# Reshaping a minibinder against a B3/B4 domain

We begin with an 89-residue helical minibinder that has no well-defined position on its target, the B3/B4 tRNA-binding domain-containing protein from Levilactobacillus spicheri.

Target sequence: MSRFIIDPSFSTLFPAAQIGVVVAHHLDQSAGFPAAELAQANHDAQQFLGADPFSQNPVVQTWRAVYHQFKTKKGARSSIEALLKRVDKGQPVHPIAPLVDAYNTISLRYGLPVGGEDLATFVGNMHLTVATGGEAFWPLGSDHNEPALPGEVIYRDQQDVICRCFNWREGQRTLLTDRTRDAVFVLEQPQGTGPVAAAVPALADLLTTHFQATVTTQILTADSPELVLD

Starting design: MDVDDEFEELFELFLRLARSSSRSRRRRSELAYAVRMWLLRVLIDFAIDEREFASFLRWVRRHLGGNPAFGRLIRLLRRLFRRIKGDDD

Computed backbone of the complex, before any changes:
């Protein structure tokens, strides 16, 4: 029985964190994801913009401060900053794939990082943790190991690193594909206040509506740090 | 042609080449997702440097290097990468 666990080392860094988790089973991707949903989310993301320079937008400031609290790889930025930068440049986030489009819709609409992984690929438990250093990571689109740095916030399972610097980079092994039927989605809120309480049920609704999924949700905290994935 | 249209044309070429280069339906699906996610990462303006891009090109060669159109694909990828990095100043 596999679990998703927030390790004590992570909770020491972010004691007020509220980590949204959405577990989806029986995903049917055959109908795809409506382009109109993602298009509306790109429009909705304008609510997080308008500051000059871009770095002064509150969501961007918040996440840059979060990345200053742990050992980061040079150049690492939150996925929400990346999405908002495209919207700010007038270059909306492009459709990629049905499940990715669904979690990017929520990320854009609520202003927080959202990512997902294929549950069938995990080895043992999934952990949100602080790296001791040297944990293997095989990045998407790469043929070499790029190990985690000591003090880095990572996701990992028993085999290796799933994501580095929160969800800044993901690995090849656990990637969502058009064949994925069982997935976990993680909505990252390392602060005690923010949009995760609203974003979690919104993602669950998209997965139920468009993929006919059976969905379980929970918000993990230091006091309630784990969820059964299966 | 804007960057998004060029990305779609490049991605469709990449998918076609991936399908012709692997007999495994599962491996072709995994390759297609990896390529789309990587190209999106470049388009989303993450700080992908020349080292990461070179690593990606080696990965592409490993999976598609025997395809007659590989040279053209690499030239198009290099052009797109330079265009995006020029816009990111």
């Amino acid at each position: 029985m596999s679990r998703f666990i927030i390790d004590p080392s992570f909770s020491t860094l972010f004691p007020a964190a509220q980590i949204g988790v959405v577990v989806a089973h029986h995903l049917d991707q055959s109908a795809g994801f409506p382009a109109a949903e993602l298009a509306q989310a790109n429009h909705d993301a304008q609510q997080f913009l308008g500051a000059d320079p871009f770095s002064q937008n509150p969501v961007v400031q918040t996440w840059r401060a979060v990345y200053h609290q742990f050992k980061t790889k040079k150049g690492a930025r939150s996925s929400i900053e990346a999405l908002l930068k495209r919207v700010d440049k007038g270059q909306p986030v492009h459709p990629i794939a049905p499940l990715v489009d669904a979690y990017n819709t929520i990320s854009l609409r609520y202003g927080l990082p959202v990512g997902g992984e294929d549950l069938a690929t995990f080895v043992g438990n999934m952990h949100l943790t602080v790296a001791t250093g040297g944990e293997a990571f095989w990045p998407l689109g790469s043929d070499h190991n790029e190990p985690a740095l000591p003090g880095e916030v990572i996701y990992r399972d028993q085999q290796d690193v799933i994501c580095r610097c929160f969800n800044w980079r993901e690995g090849q092994r656990t990637l969502l594909t058009d064949r994925t039927r069982d997935a976990v989605f993680v909505l990252e809120q390392p602060q005690g206040t923010g949009p995760v309480a609203a974003a979690v049920p919104a993602l669950a609704d998209l997965l139920t509506t468009h993929f006919q999924a059976t969905v379980t949700t929970q918000i993990l905290t230091a006091d309630s740090p784990e969820l059964v994935l299966d | 042609m804007d960057v998004d249209d060029e990305f779609e044309e490049l991605f469709e070429l990449f998918l076609r080449l991936a399908r012709s280069s692997s007999r495994s339906r599962r491996r072709r699906s995994e390759l297609a997702y990896a390529v789309r996610m990587w190209l999106l990462r470049v388009l989303i303006d993450f700080a992908i440097d020349e080292r990461e891009f070179a690593s990606f090109l080696r990965w592409v060669r490993r999976h598609l290097g025997g395809n007659p159109a590989f040279g053209r694909l690499i030239r198009l990828l290099r052009r797109l990468f330079r265009r995006i990095k020029g816009d990111d100043d």

The structures we will discuss are models, and every effect on binding is a computed estimate that no experiment has tested. Each step alters the binder and is compared with the working design, our best so far.

## Step 1: L40F+I44V

Leu40 lies in helix 2 and Ile44 in the following loop, neither with contacts we can assign. Predicted binding is stronger, and this becomes the working design. The binder now settles, with Phe40 against target Ile96 and Val44 against target Ala82, Leu83 and Arg86. Either or both may supply a better hydrophobic fit.

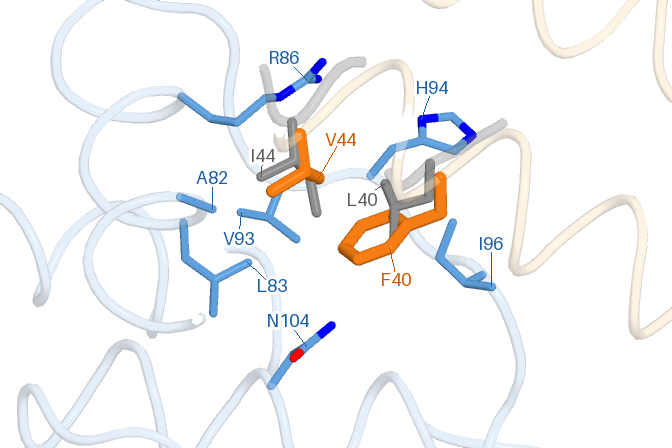
L40F+I44V near target Ala82, Leu83, Arg86 and Ile96, with old side chains gray, new ones orange and target residues blue. Only one of the repeated predictions is pictured each time, with dashes for its possible hydrogen bonds; only those that persist from model to model count as bonds in the text.

## Step 2: S29A+F40Y

In helix 2, Ser29 hydrogen-bonds to target Asp178, and Phe40 rests on target Ile96. Computed binding is essentially unchanged, so we keep the working design. Ala29 loses its bond, while Tyr40 retains Ile96 and hydrogen-bonds to target Asn104. Loss and gain may cancel.

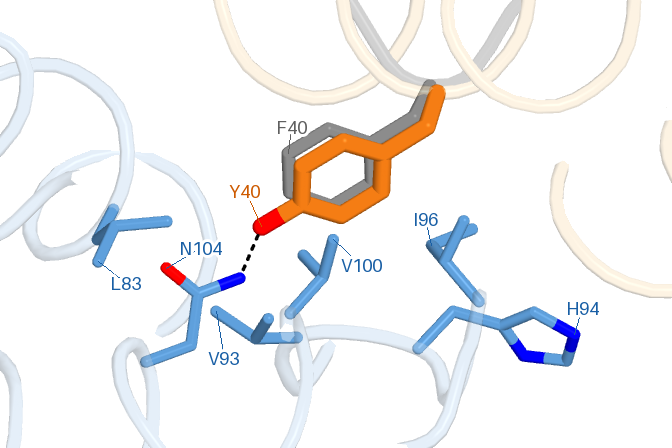
F40Y beside target Ile96 and Asn104.

## Step 3: S55F+F56L

In helix 3, Ser55 hydrogen-bonds to target Ser142, and Phe56 lies against target Gly141. Predicted binding is far weaker, and we discard the pair. The binder no longer docks reliably. Perhaps a bulky ring at 55 crowds this target loop, or leucine covers the glycine poorly.

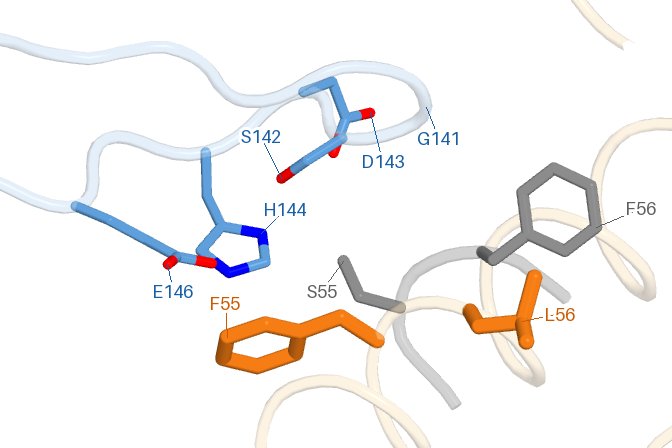
S55F+F56L beside target Gly141 and Ser142.

## Step 4: R36K+A47V

Arg36, in helix 2, leans on target Ile96 and hydrogen-bonds to its backbone. Loop residue Ala47 grazes target Gly75 and Arg169. The modelled interaction gets weaker, and neither substitution stays. The binder's placement becomes uncertain, possibly because lysine cannot reproduce arginine's bonding geometry or branched valine strains the loop.

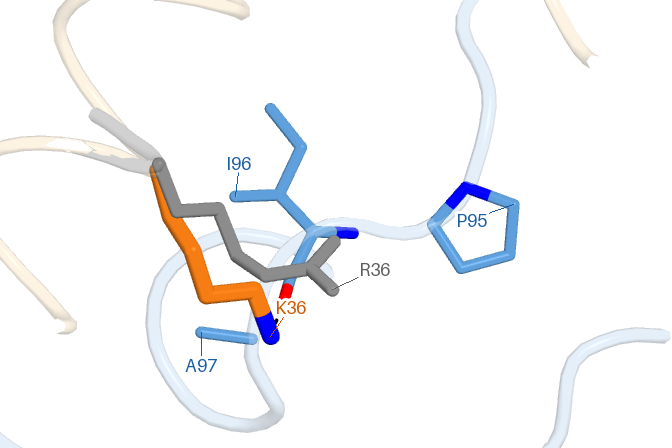
R36K beside target Pro95, Ile96 and Ala97.

## Step 5: E30R+A34Q

Back in helix 2, Glu30 has no lasting partner, and Ala34 only brushes target Leu140 and Leu175. Computed binding goes up, and both substitutions enter the working design. Arg30 hydrogen-bonds to the backbone of target Gln172, while Gln34 fits against Leu140, Gln172 and Leu175. These side chains seem to span a gap their predecessors left open.

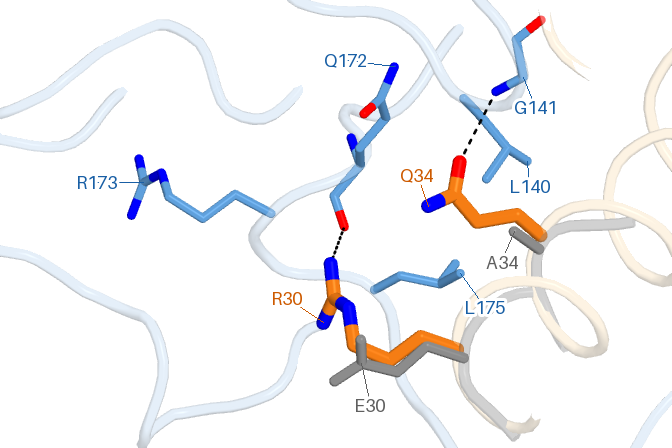
E30R+A34Q near target Leu140, Gln172 and Leu175.

## Step 6: F11R+A47N

Neither Phe11, in helix 1, nor Ala47 makes steady target contact in the working design. The pair is predicted to weaken binding and is dropped. Asn47 bonds to the backbone of target Gly75, and Arg11 finds no partner. Despite some gains elsewhere, binder Glu8 loses its hydrogen bond to target His94, and binder Arg36 loses those to the Pro95 and Ile96 backbone. Replacing Phe11 might disturb how the helices sit together.

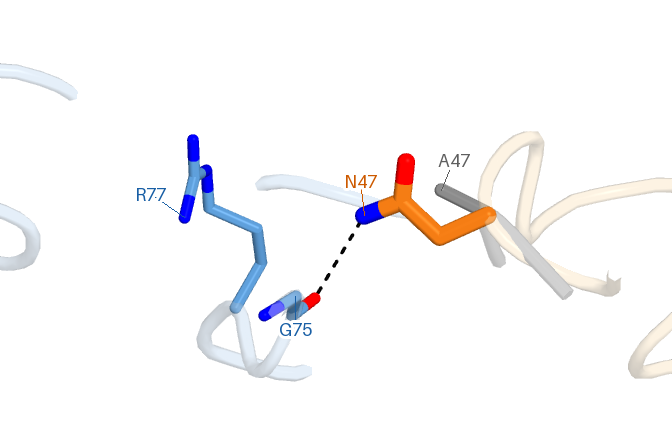
A47N beside target Gly75 and Arg77.

## Step 7: S29H+Y33H

Ser29 bonds to target Asp178, and Tyr33, one turn along, covers target Ala97, Leu176, Thr177 and Asp178. Predicted binding is weaker, so the working design stands. His29 only skims Asp178 and Arg179. His33 meets target Leu175 and Thr177 and bonds to the Leu176 backbone, which apparently cannot make up for the lost serine bond and tyrosine coverage.

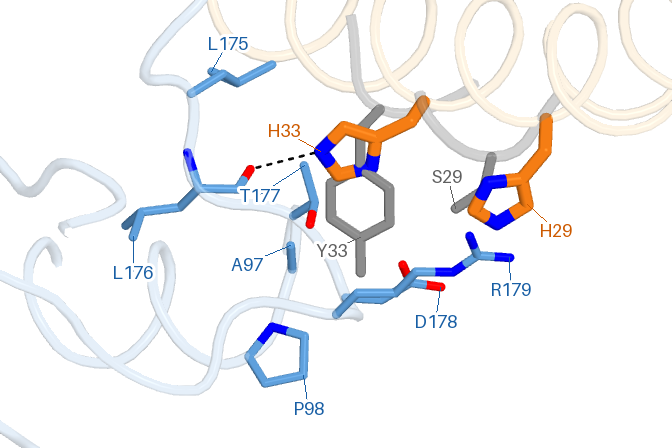
S29H+Y33H near target Ala97 and Leu175 through Arg179.

## Step 8: F40L+R58G

Phe40 now touches target His94 and Ile96, while Arg58, in helix 3, grazes target His144. Computed binding goes down sharply, and we reject both. The model loses its defined docking position. That fits a need for a ring at 40, although glycine could also destabilize helix 3.

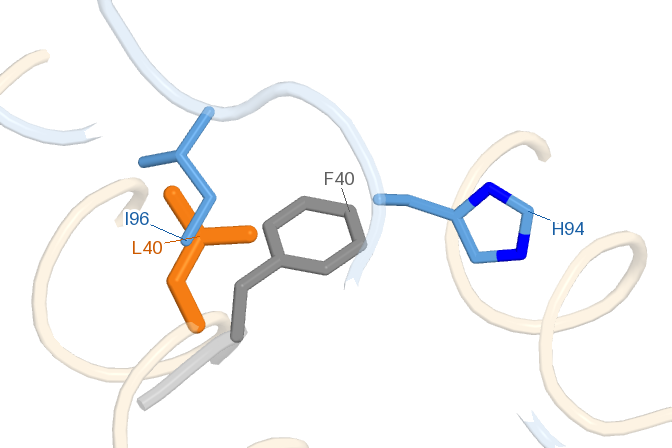
F40L beside target His94 and Ile96.

## Step 9: M37G+W59F

Met37, in helix 2, contacts target Val100 and Leu175. Trp59, in helix 3, lies along target Gly141, Ser142 and Asp143. The modelled interaction gets much weaker, and the pair is set aside. No dependable docking remains. Both substitutions remove nonpolar surface, and glycine may also loosen helix 2.

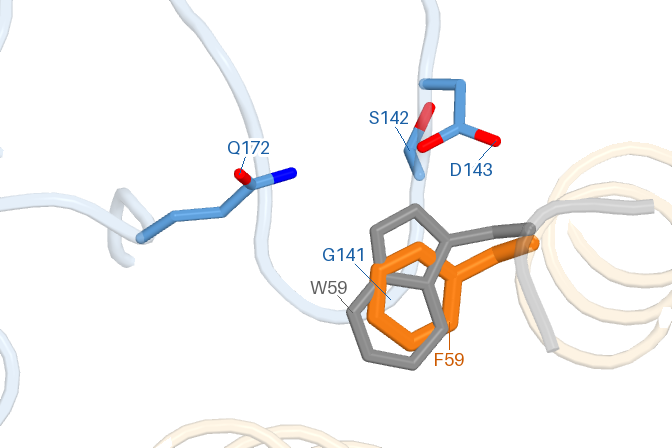
W59F beside target Gly141, Ser142 and Asp143.

## Step 10: R26A+Y33N+S55A

Arg26, in helix 2, brushes target Arg179, Tyr33 covers target Ala97 and Leu176 through Asp178, and Ser55 bonds to target Ser142. Together these substitutions are predicted to weaken binding greatly, so none is kept. Ala26 has no steady contact, Ala55 merely grazes target Gly141, and Asn33 reaches only Leu175 and Thr177. Binder Arg30 also loses its bond to target Gln172. Shrinking Tyr33 is a plausible cause, though not an isolated one.

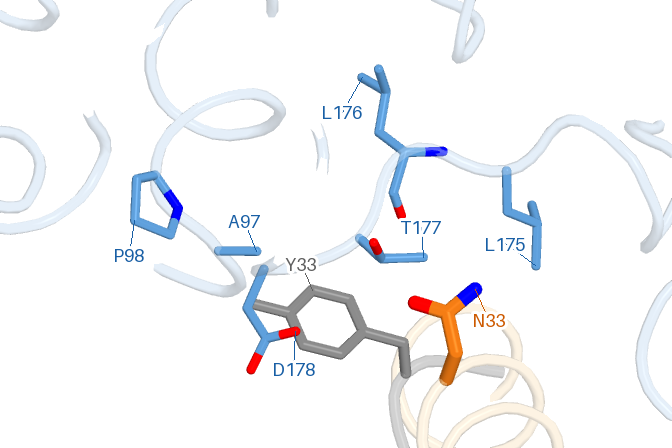
Y33N near target Ala97, Leu175, Thr177 and Asp178.

## Step 11: D2T+R41Q+I84V

Asp2, near the amino terminus, and Ile84, in helix 4, have no steady target contacts. Arg41, in helix 2, touches target Ile96 and hydrogen-bonds to target Tyr103. Predicted binding is much stronger, and all three join the working design.

Thr2 and Val84 still lack partners, and Gln41 only lightly meets target Leu140 and Trp168 through Glu170. Elsewhere, binder Phe7 gains target His94 and Ile96, and binder Trp38 gains Leu140, while Phe40 leaves His94. Removing arginine's bulk and charge may let the helices seat better, but the substituted residues' own contacts do not explain the gain.

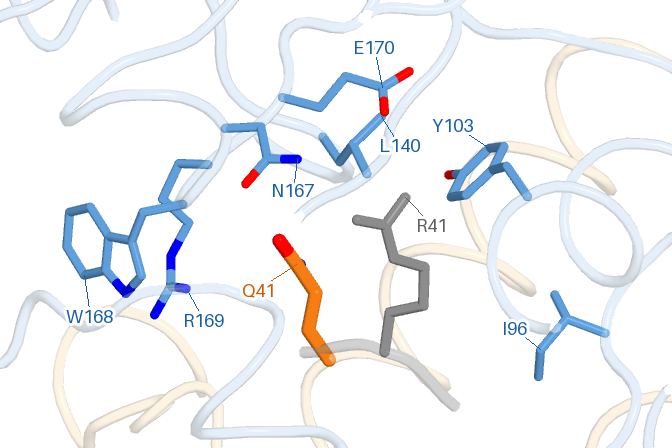
R41Q near target Ile96, Tyr103, Leu140 and Arg169.

## Step 12: F11R+W59F

Phe11 remains without a target partner, and Trp59 rests on target Gly141 and Ser142. Computed binding goes down, leaving the working design in place. Phe59 retains those contacts, and Arg11 makes none. As in step 6, the Glu8 bond to target His94 and the Arg36 bond to target Pro95 disappear, casting suspicion on the shared F11R.

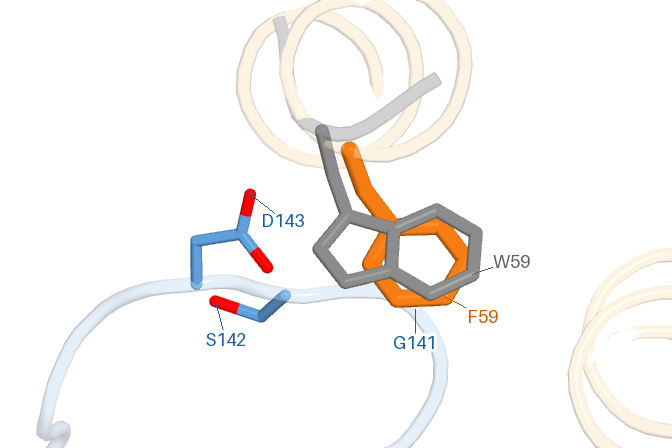
W59F alongside target Gly141 and Ser142.

## Step 13: E8V+D87N

Glu8, in helix 1, rests against target His94 and hydrogen-bonds to it. The backbone of Asp87, in helix 4, bonds to target Lys89. The modelled interaction gets weaker, and we keep neither substitution. Val8 and Asn87 only graze those partners, and binder Arg36 loses its bond to target Pro95 and its packing against Ile96. Valine's side chain cannot hydrogen-bond, which may loosen this edge.

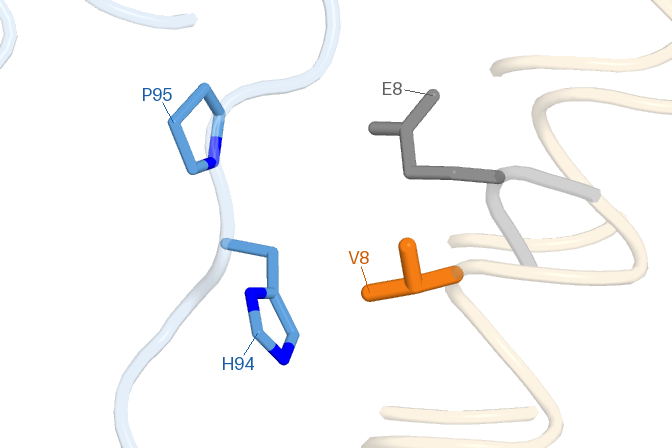
E8V beside target His94 and Pro95.

## Step 14: R26E+L43Q+H63N

Arg26 presses against the like-charged target Arg179. The backbone of Leu43, ending helix 2, bonds to target Arg86, and His63, in helix 3, brushes target Asp143. Predicted binding is about the same, so the working design stays. Glu26 forms a salt bridge with Arg179, Gln43 keeps the backbone bond and adds one to target His94, and Asn63 loses contact. The gains may be offset as binder Phe7 leaves His94 and Ile96, and Glu8 loses its His94 bond.

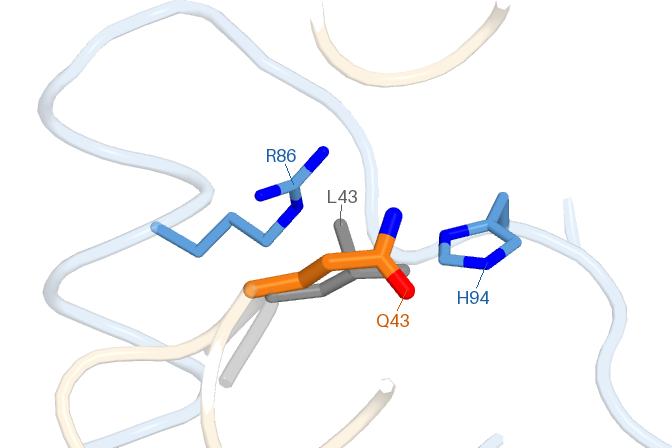
L43Q beside target Arg86 and His94.

## Step 15: A47N+S55A

Ala47 now touches target Gly75 and bonds through its backbone to target Arg169, while Ser55 bonds to target Ser142. Computed binding holds roughly level, and the pair is not adopted. Asn47 keeps those contacts, adds a bond to the Gly75 backbone and touches target Arg77. Ala55 gives up its hydrogen bond, so this may be an even trade.

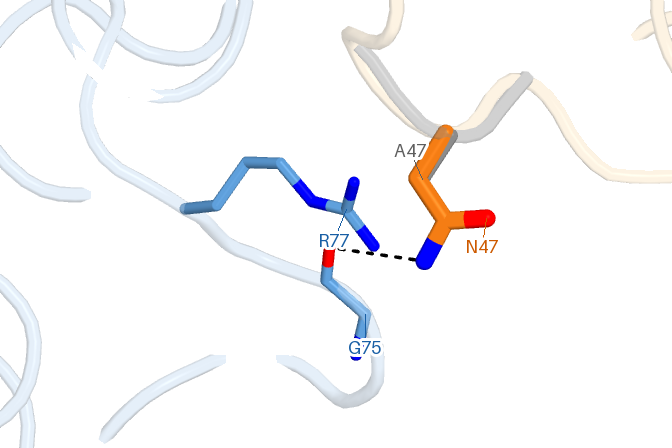
A47N near target Gly75 and Arg77.

## What the predictions favor

The best design comes from step 11 and carries D2T+E30R+A34Q+L40F+R41Q+I44V+I84V. It docks in a well-defined way, with predicted binding far stronger than at the start.

Final design: MTVDDEFEELFELFLRLARSSSRSRRRRSRLAYQVRMWLFQVLVDFAIDEREFASFLRWVRRHLGGNPAFGRLIRLLRRLFRRVKGDDD

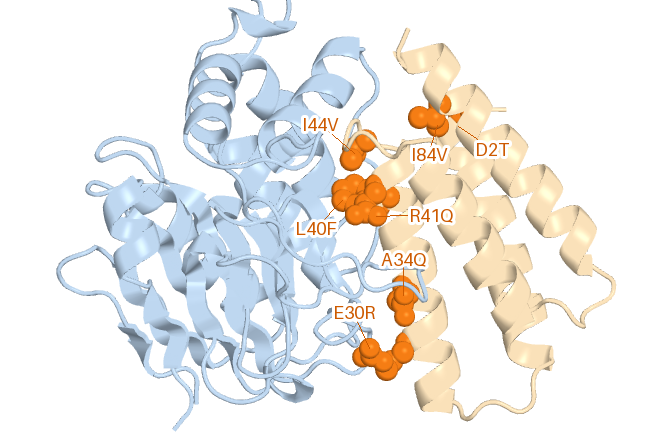
The final complex, with the target pale blue, the binder pale orange and side chains that differ from the start as orange spheres.

Since substitutions always came in groups, individual preferences are inferences. Binder helix 2 carries the center of the interface. The predictions favor broad aromatics at 33 and 40, against target Ala97 and Ile96, methionine at 37 against target Val100 and Leu175, and compact valine at 44 against target Ala82. They favor arginines at 30 and 36 to reach the target backbone, and glutamines at 34 and 41.

Around that center, binder Phe7 and Glu8 hold target His94, while Phe56 and Trp59 cover the loop at target Gly141. Binder Asp4, Asp45 and Glu52 pair with target Arg86, Arg77 and Arg169 respectively, though these acids were never varied. Position 55 appears to need a small residue, and 47 seems to accept alanine or asparagine.

The models argue against glycine in the contacting helices, smaller side chains at 33 or 40, and arginine at 11. They also suggest avoiding new polar contacts that come at the cost of the grip on target His94 through Ile96.